# Reading mutations in a minibinder against a DUF4440 protein

A tyrosine on one strand of the target, a DUF4440 domain-containing protein, offers a binder both a ring to lean on and partners for hydrogen bonds. Around it lie nonpolar side chains, arginines and loops bearing acidic residues.

Target sequence: MKLSDEEGRAVRAAMRGELRLLEPEVRASPEAVSELLDPEFTEFGASGRRYDRASILAVTSAVEEYGPGPEVTDLSGRLLAPDLVHLTYATVRDGLLFRRSSVWRRSGGAWRMYFHQGTPAGPLRPGGENPEVVPGDAA

Starting minibinder, 63 residues: VPMIPPTPRQLRRIRRFADLEYEVLLDFMGMSKKPAKRATRAAFRKLVRRVARRNAAVGPNDD

Modelled complex:
């Protein structure tokens, strides 16, 4: 029961951080973004490009006008280890669906994004469903 | 004091940075293409102006 409560708090803290990084006000603040990124942060973008903490912060410092954040759906999280949360969710950009995965790490009492990956999942279908597996008779 | 435009090397560096900005806005921030282009154009013009002011104050530096 104690581990379940601690997992809930950890997952919620990571989810708050993830959603904050999508807010226009936070994305326009190098200070706010730097507080949310692990010192060893990396990302594989949906384009296949690799980014690190320095490249993200350099962009944050240069760009002062951000549009609205993307729509987030299917946000889910799990505590994989005492200081590690894995989040998964989906976003839509220009009618295209992206599945996203991030790892949040706690250090110094704060949860910071350690890794993020976006994977293109194709055009958004009506109703927002994207079944991955054909039902039973596909095997 | 008259501004001194970026050197060709400075301008190439600014353009490479603008390409990085655009891709980060799409990949990391999840922005739509049109707003992302608008934001990076605005940031590009600002950076060009900043480099031009710095060149006028301390002289051009191609590093």
């Amino acid at each position: 029961m104690k581990l379940s409560d601690e997992e809930g708090r950890a997952v919620r803290a990571a989810m708050r951080g993830e959603l904050r990084l999508l807010e226009p006000e936070v994305r326009a603040s190098p200070e706010a973004v730097s507080e949310l990124l692990d010192p060893e942060f990396t990302e594989f973008g949906a384009s296949g490009r690799r980014y690190d903490r320095a490249s993200i912060l350099a962009v944050t410092s240069a760009v002062e006008e951000y549009g609205p954040g993307p729509e987030v759906t299917d946000l889910s999280g799990r505590l994989l280890a005492p200081d590690l949360v894995h989040l998964t969710y989906a976003t839509v950009r220009d009618g295209l669906l992206f599945r996203r995965s991030s790892v949040w790490r706690r250090s110094g009492g704060a949860w910071r994004m350690y890794f993020h990956q976006g994977t293109p999942a194709g055009p958004l279908r009506p109703g927002g469903e994207n079944p991955e597996v054909v039902p039973g008779d596909a095997a | 004091v008259p501004m001194i435009p970026p050197t060709p090397r400075q301008l190439r560096r600014i353009r490479r940075f603008a390409d990085l900005e655009y891709e980060v806005l799409l990949d990391f921030m999840g922005m739509s293409k049109k707003p992302a282009k608008r934001a990076t154009r605005a940031a590009f013009r600002k950076l060009v102006r900043r480099v031009a002011r710095r060149n006028a104050a301390v002289g051009p530096n191609d590093d």

All structures here are computed rather than measured, as is every verdict on whether binding rises, falls or holds. Each mutant is made from the baseline, the best design so far, and compared with it. Mutations are always in the binder.

## 1. M31V

M31, in a binder loop, rests against target Y66. Would the binder bind better or worse after M31V?

Prediction: Far worse. The mutant cannot be placed reliably on the target, so its contacts are unknown. Short, branched valine may lack the reach of methionine.

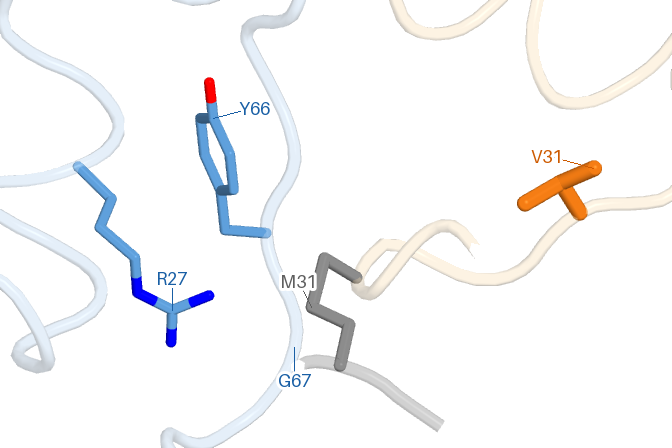
M31V laid onto the baseline's pose near target R27, Y66 and G67, with the old side chain gray, the new one orange and target residues blue. These views use one predicted model apiece and draw its polar contacts as dashes; the text follows the consensus of the predictions, so the two can differ.

## 2. M29F

M29, in the binder's first helix, touches target R27. How does M29F affect recognition of the target?

Prediction: Recognition improves, and M29F joins the baseline. F29 keeps the contact with target R27, adds a backbone hydrogen bond to it, and reaches I56, T60 and Y66. The ring probably fills space that methionine leaves open.

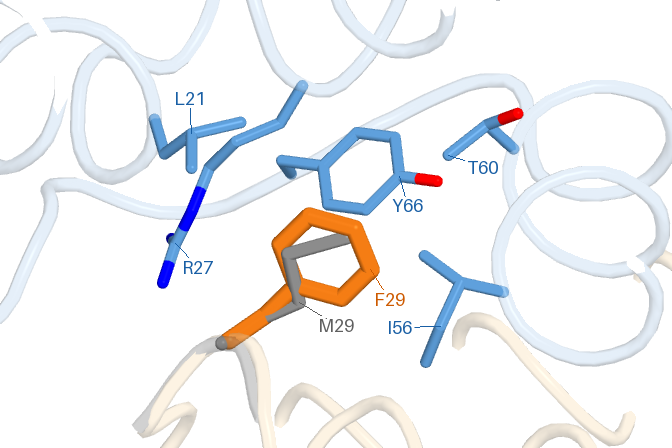
M29F among target L21, R27, I56, T60 and Y66.

## 3. L26E

Binder L26, in the first helix, only grazes target R93 and R100. Does L26E retain less affinity than the baseline?

Prediction: Yes, it is expected to retain less. E26 lies against target R93 and forms a salt bridge with it, but also approaches the negative D94. The bridge may not repay the cost of drawing a carboxylate partly out of water.

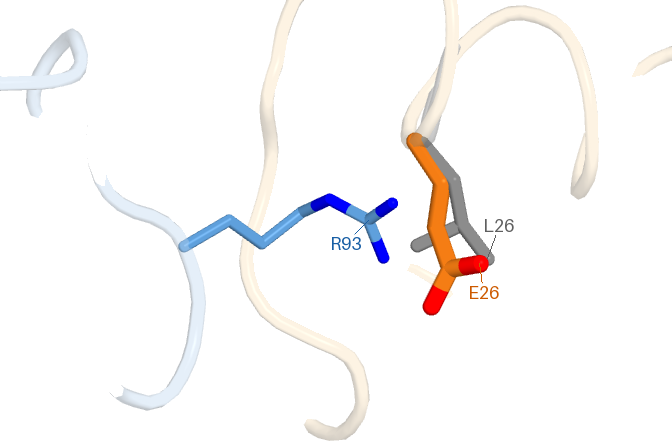
L26E beside target R93.

## 4. L25K

On the same helix, binder L25 nestles against target V63 and Y66. What affinity change is expected for L25K?

Prediction: A decrease. K25 merely brushes target E65. Binder F28 gains a contact, but F17, L20 and E23 each lose some packing. A charged tip appears to be a poor substitute for leucine on this nonpolar patch.

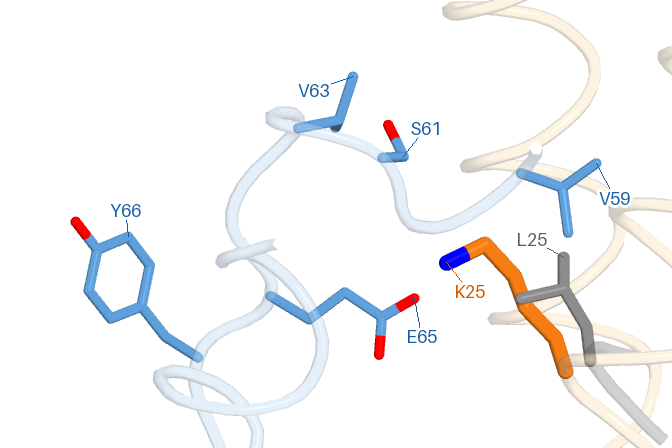
L25K near target V59, V63, E65 and Y66.

## 5. F29S

The binder's F29 touches target R27, I56, T60 and Y66. Is the F29S mutant a better binder than the baseline?

Prediction: No, it is modelled as a poorer one. S29 touches and hydrogen-bonds to target R27 but reaches none of the others, and binder F28 loses target M113. The result suggests that nonpolar bulk matters more here than a polar contact.

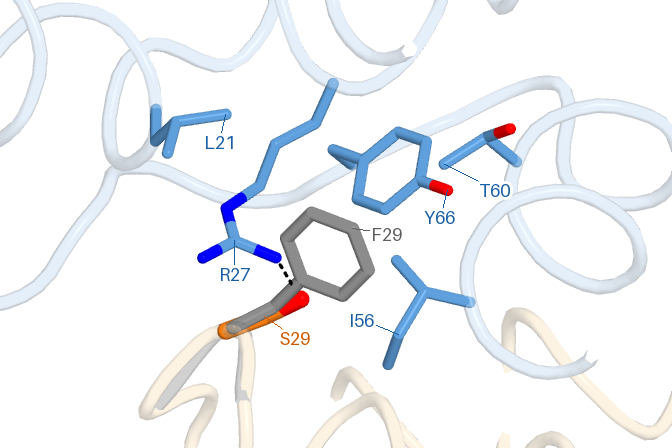
F29S with target R27, I56, T60 and Y66.

## 6. F28Y

Binder F28, in the first helix, sits among target F41, E43, I56 and M113. Would the binder bind better or worse after F28Y?

Prediction: Much worse, and no dependable bound arrangement emerges. Tyrosine adds only a hydroxyl, so a plausible inference is that this pocket lacks either the room or a suitable hydrogen-bond partner for it.

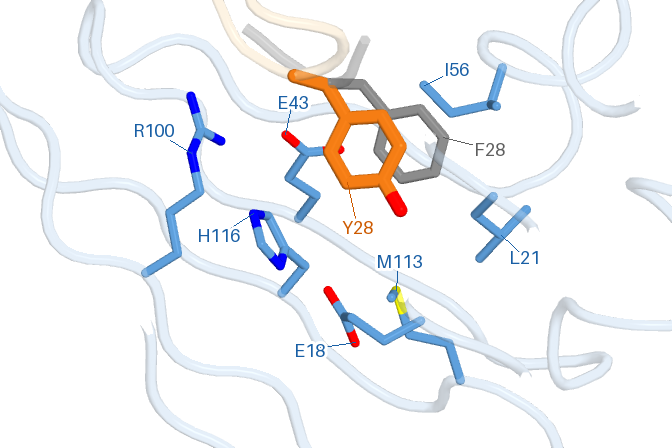
F28Y with target L21, E43, I56, M113 and H116.

## 7. M31S

The baseline still has its loop methionine against target Y66. What does M31S do to recognition?

Prediction: Recognition suffers. S31 hydrogen-bonds to target R27 instead, while binder L25 loses target V63 and binder F29 loses target Y66. Taken with the valine result, this suggests that methionine's length supports packing around that target loop.

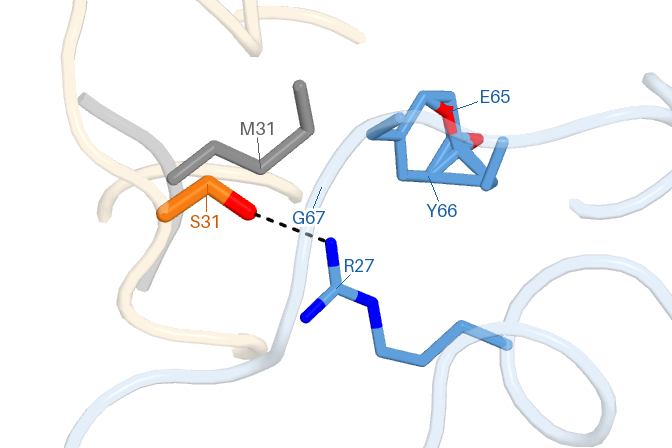
M31S near target R27, E65, Y66 and G67.

## 8. L25V

L25V shortens the binder leucine that meets target V63 and Y66. Does this mutant hold less affinity than the baseline?

Prediction: Yes, its computed affinity is lower. V25 only skims target V59 and Y66, and binder E23 loses its backbone hydrogen bond to target Y51. Being nonpolar seems insufficient without leucine's reach, and valine also suits helices less well.

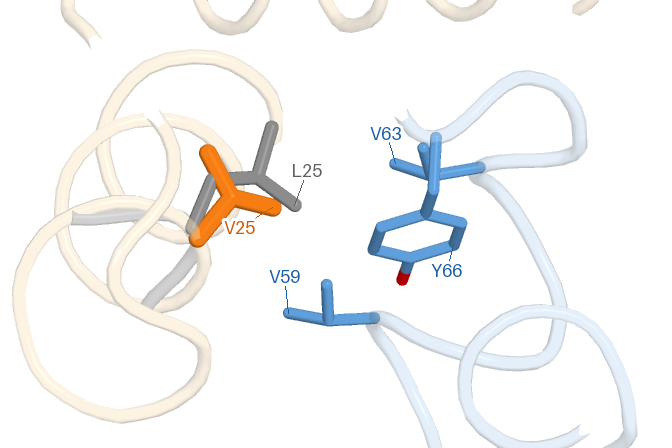
L25V facing target V59, V63 and Y66.

## 9. L20R

Binder L20, in the first helix, lies across target Y51, S55 and V59. How is affinity expected to change with L20R?

Prediction: Hardly at all, so the baseline stands. R20 makes no lasting target contact. Binder L25 picks up target V59, while binder E23 stops packing against target Y51. The contacts do not clearly explain why losing leucine costs so little.

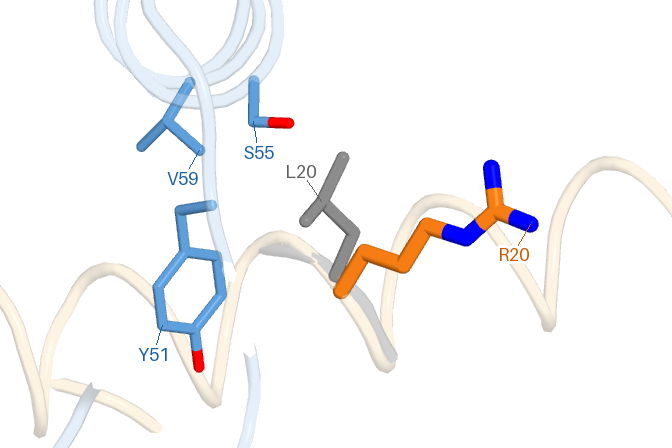
L20R alongside target Y51, S55 and V59.

## 10. K33R

K33, in the binder's second helix, makes a backbone hydrogen bond to target D94 and lies near the similarly charged R93. Does K33R make a better binder?

Prediction: No, the two are predicted to be on par, and lysine stays. R33 keeps the hydrogen bond and adds packing and a salt bridge with target D94, while remaining near R93. An extra charge pair may be worth little where water competes for both partners.

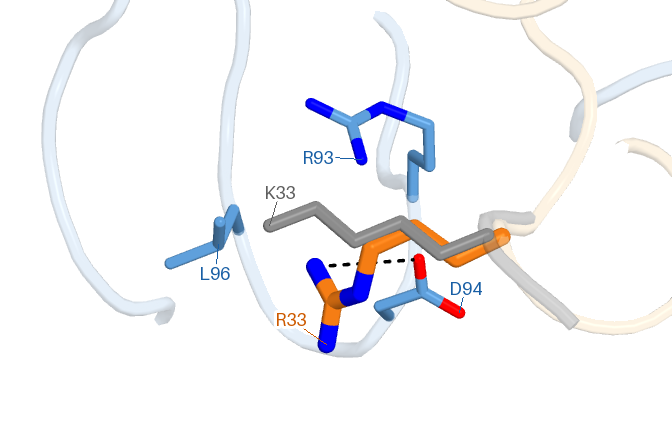
K33R near target R93, D94 and L96.

## 11. E23Y

Binder E23, in the first helix, touches target R49 and Y51, with a backbone hydrogen bond to the latter. Would the binder bind better or worse after E23Y?

Prediction: Better, and the mutation is carried forward. Y23 keeps the hydrogen bond and lies against target S47 and R49. Binder E21, D27 and F28 gain packing with target V63, S47 and L21, respectively. The broad ring may cover this surface more fully and help seat the helix.

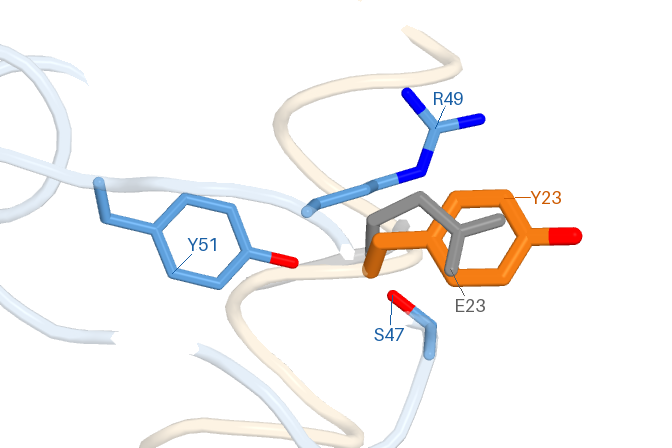
E23Y beside target S47, R49 and Y51.

## 12. L26D

Binder L26 makes only glancing contact with target R93 and R100. How does recognition respond to L26D?

Prediction: It suffers greatly. D26 forms a salt bridge and a backbone hydrogen bond with target R93, and binder Y23 and D27 gain hydrogen bonds, although F28 loses target L21. These contacts explain little of the drop. As with glutamate, desolvating an acid may be costly, and aspartate is also a poorer helix former.

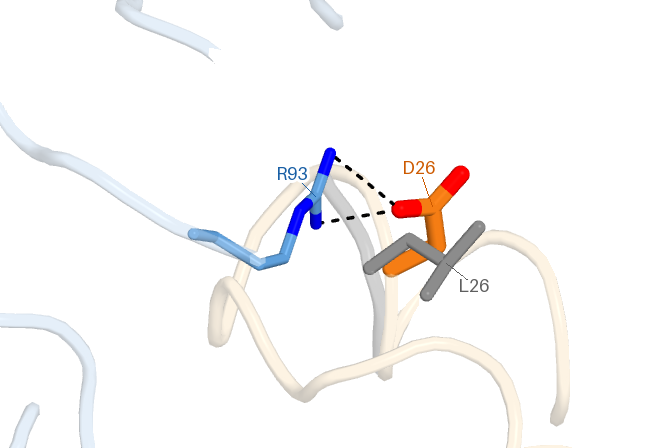
L26D next to target R93.

## 13. E21V

Binder E21, in the first helix, rests on target V59 and V63. Does E21V retain less affinity than the baseline?

Prediction: No, it is expected to hold more, and it becomes the baseline. V21 touches only target V59. Binder A43 now meets target A62, while binder F28 loses target L21. The likely benefit is the removal of a charge from a nonpolar surface.

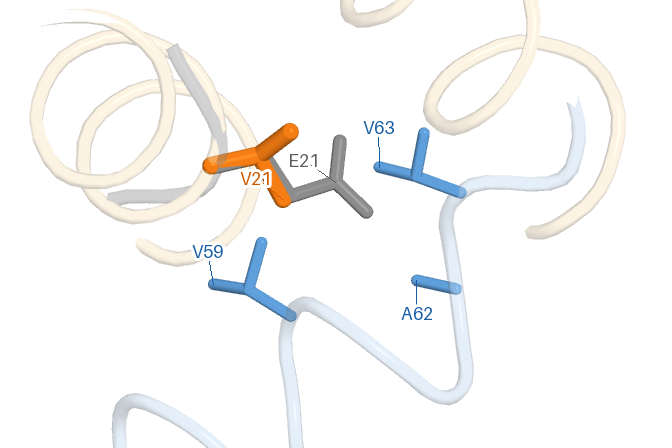
E21V with target V59, A62 and V63.

## 14. V24A

Binder V24, in the first helix, contacts target Y51, I56 and V59. What is the expected affinity change for V24A?

Prediction: None to speak of, so valine remains. A24 loses target I56 but keeps Y51 and V59, and adds a backbone hydrogen bond to Y51. That bond may offset the reduced packing.

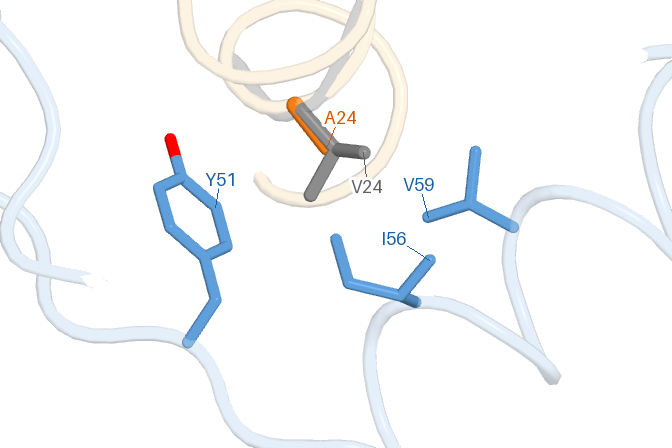
V24A among target Y51, I56 and V59.

## 15. K46V

K46, in the binder's second helix, forms a salt bridge with target E64. Is K46V a better binder than the baseline?

Prediction: No, they are modelled as about equal, and the mutation is not kept. V46 has no persistent contact with the target, suggesting that the bridge contributes little.

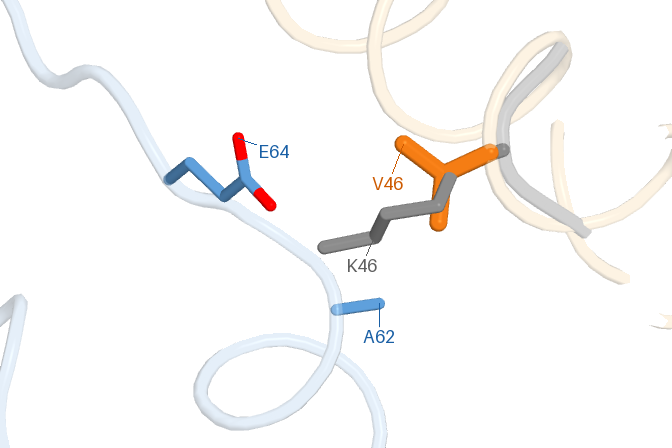
K46V near target A62 and E64.

## 16. D19S

Binder D19, in the first helix, pairs its charge with target R49. Would the binder bind better or worse after D19S?

Prediction: Neither, it should be similar, and the baseline is unchanged. S19 finds no stable partner on the target, so this salt bridge also looks dispensable.

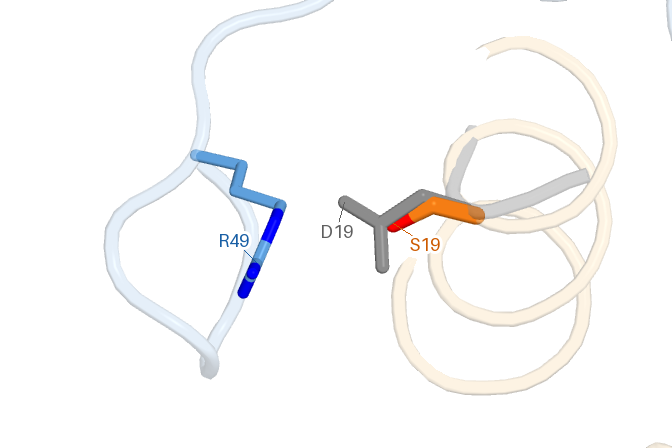
D19S beside target R49.

## What the target wants

The best design overall carries M29F, E23Y and E21V. Its interface is modelled with confidence, and it is predicted to bind far better than the start.

Final sequence: VPMIPPTPRQLRRIRRFADLVYYVLLDFFGMSKKPAKRATRAAFRKLVRRVARRNAAVGPNDD

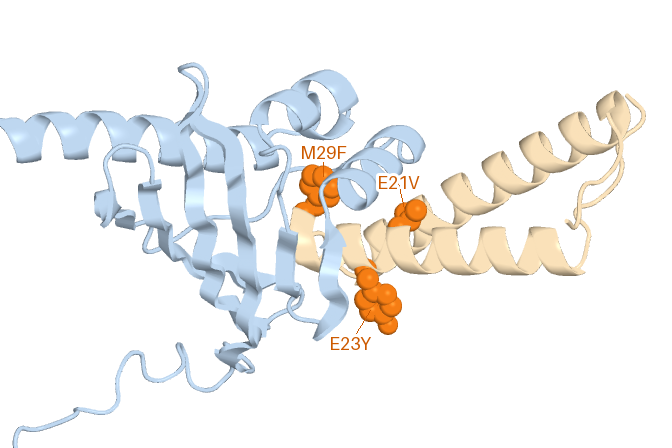
The final complex, with the target pale blue, the binder pale orange and the side chains that differ from the start as orange spheres.

The predictions favor an interface carried by the binder's first helix and the loop after it. They prefer phenylalanine at 28, against target F41, I56 and M113, and again at 29, spanning target R27, I56, T60 and Y66. Binder L25 and M31 supply nonpolar reach toward target Y66. Tyrosine suits position 23, beside target S47 and R49, and valine suits 21, against target V59. Binder D27 hydrogen-bonds to target S47, Y51 and R100, though no mutant tests its importance.

Binder positions 19, 20, 24, 33 and 46 each tolerate the one substitution tried, and adding a salt bridge brings no predicted gain by itself. The predictions argue against acids at 26, tyrosine at 28, serine at 29, lysine or valine at 25, and short side chains at 31.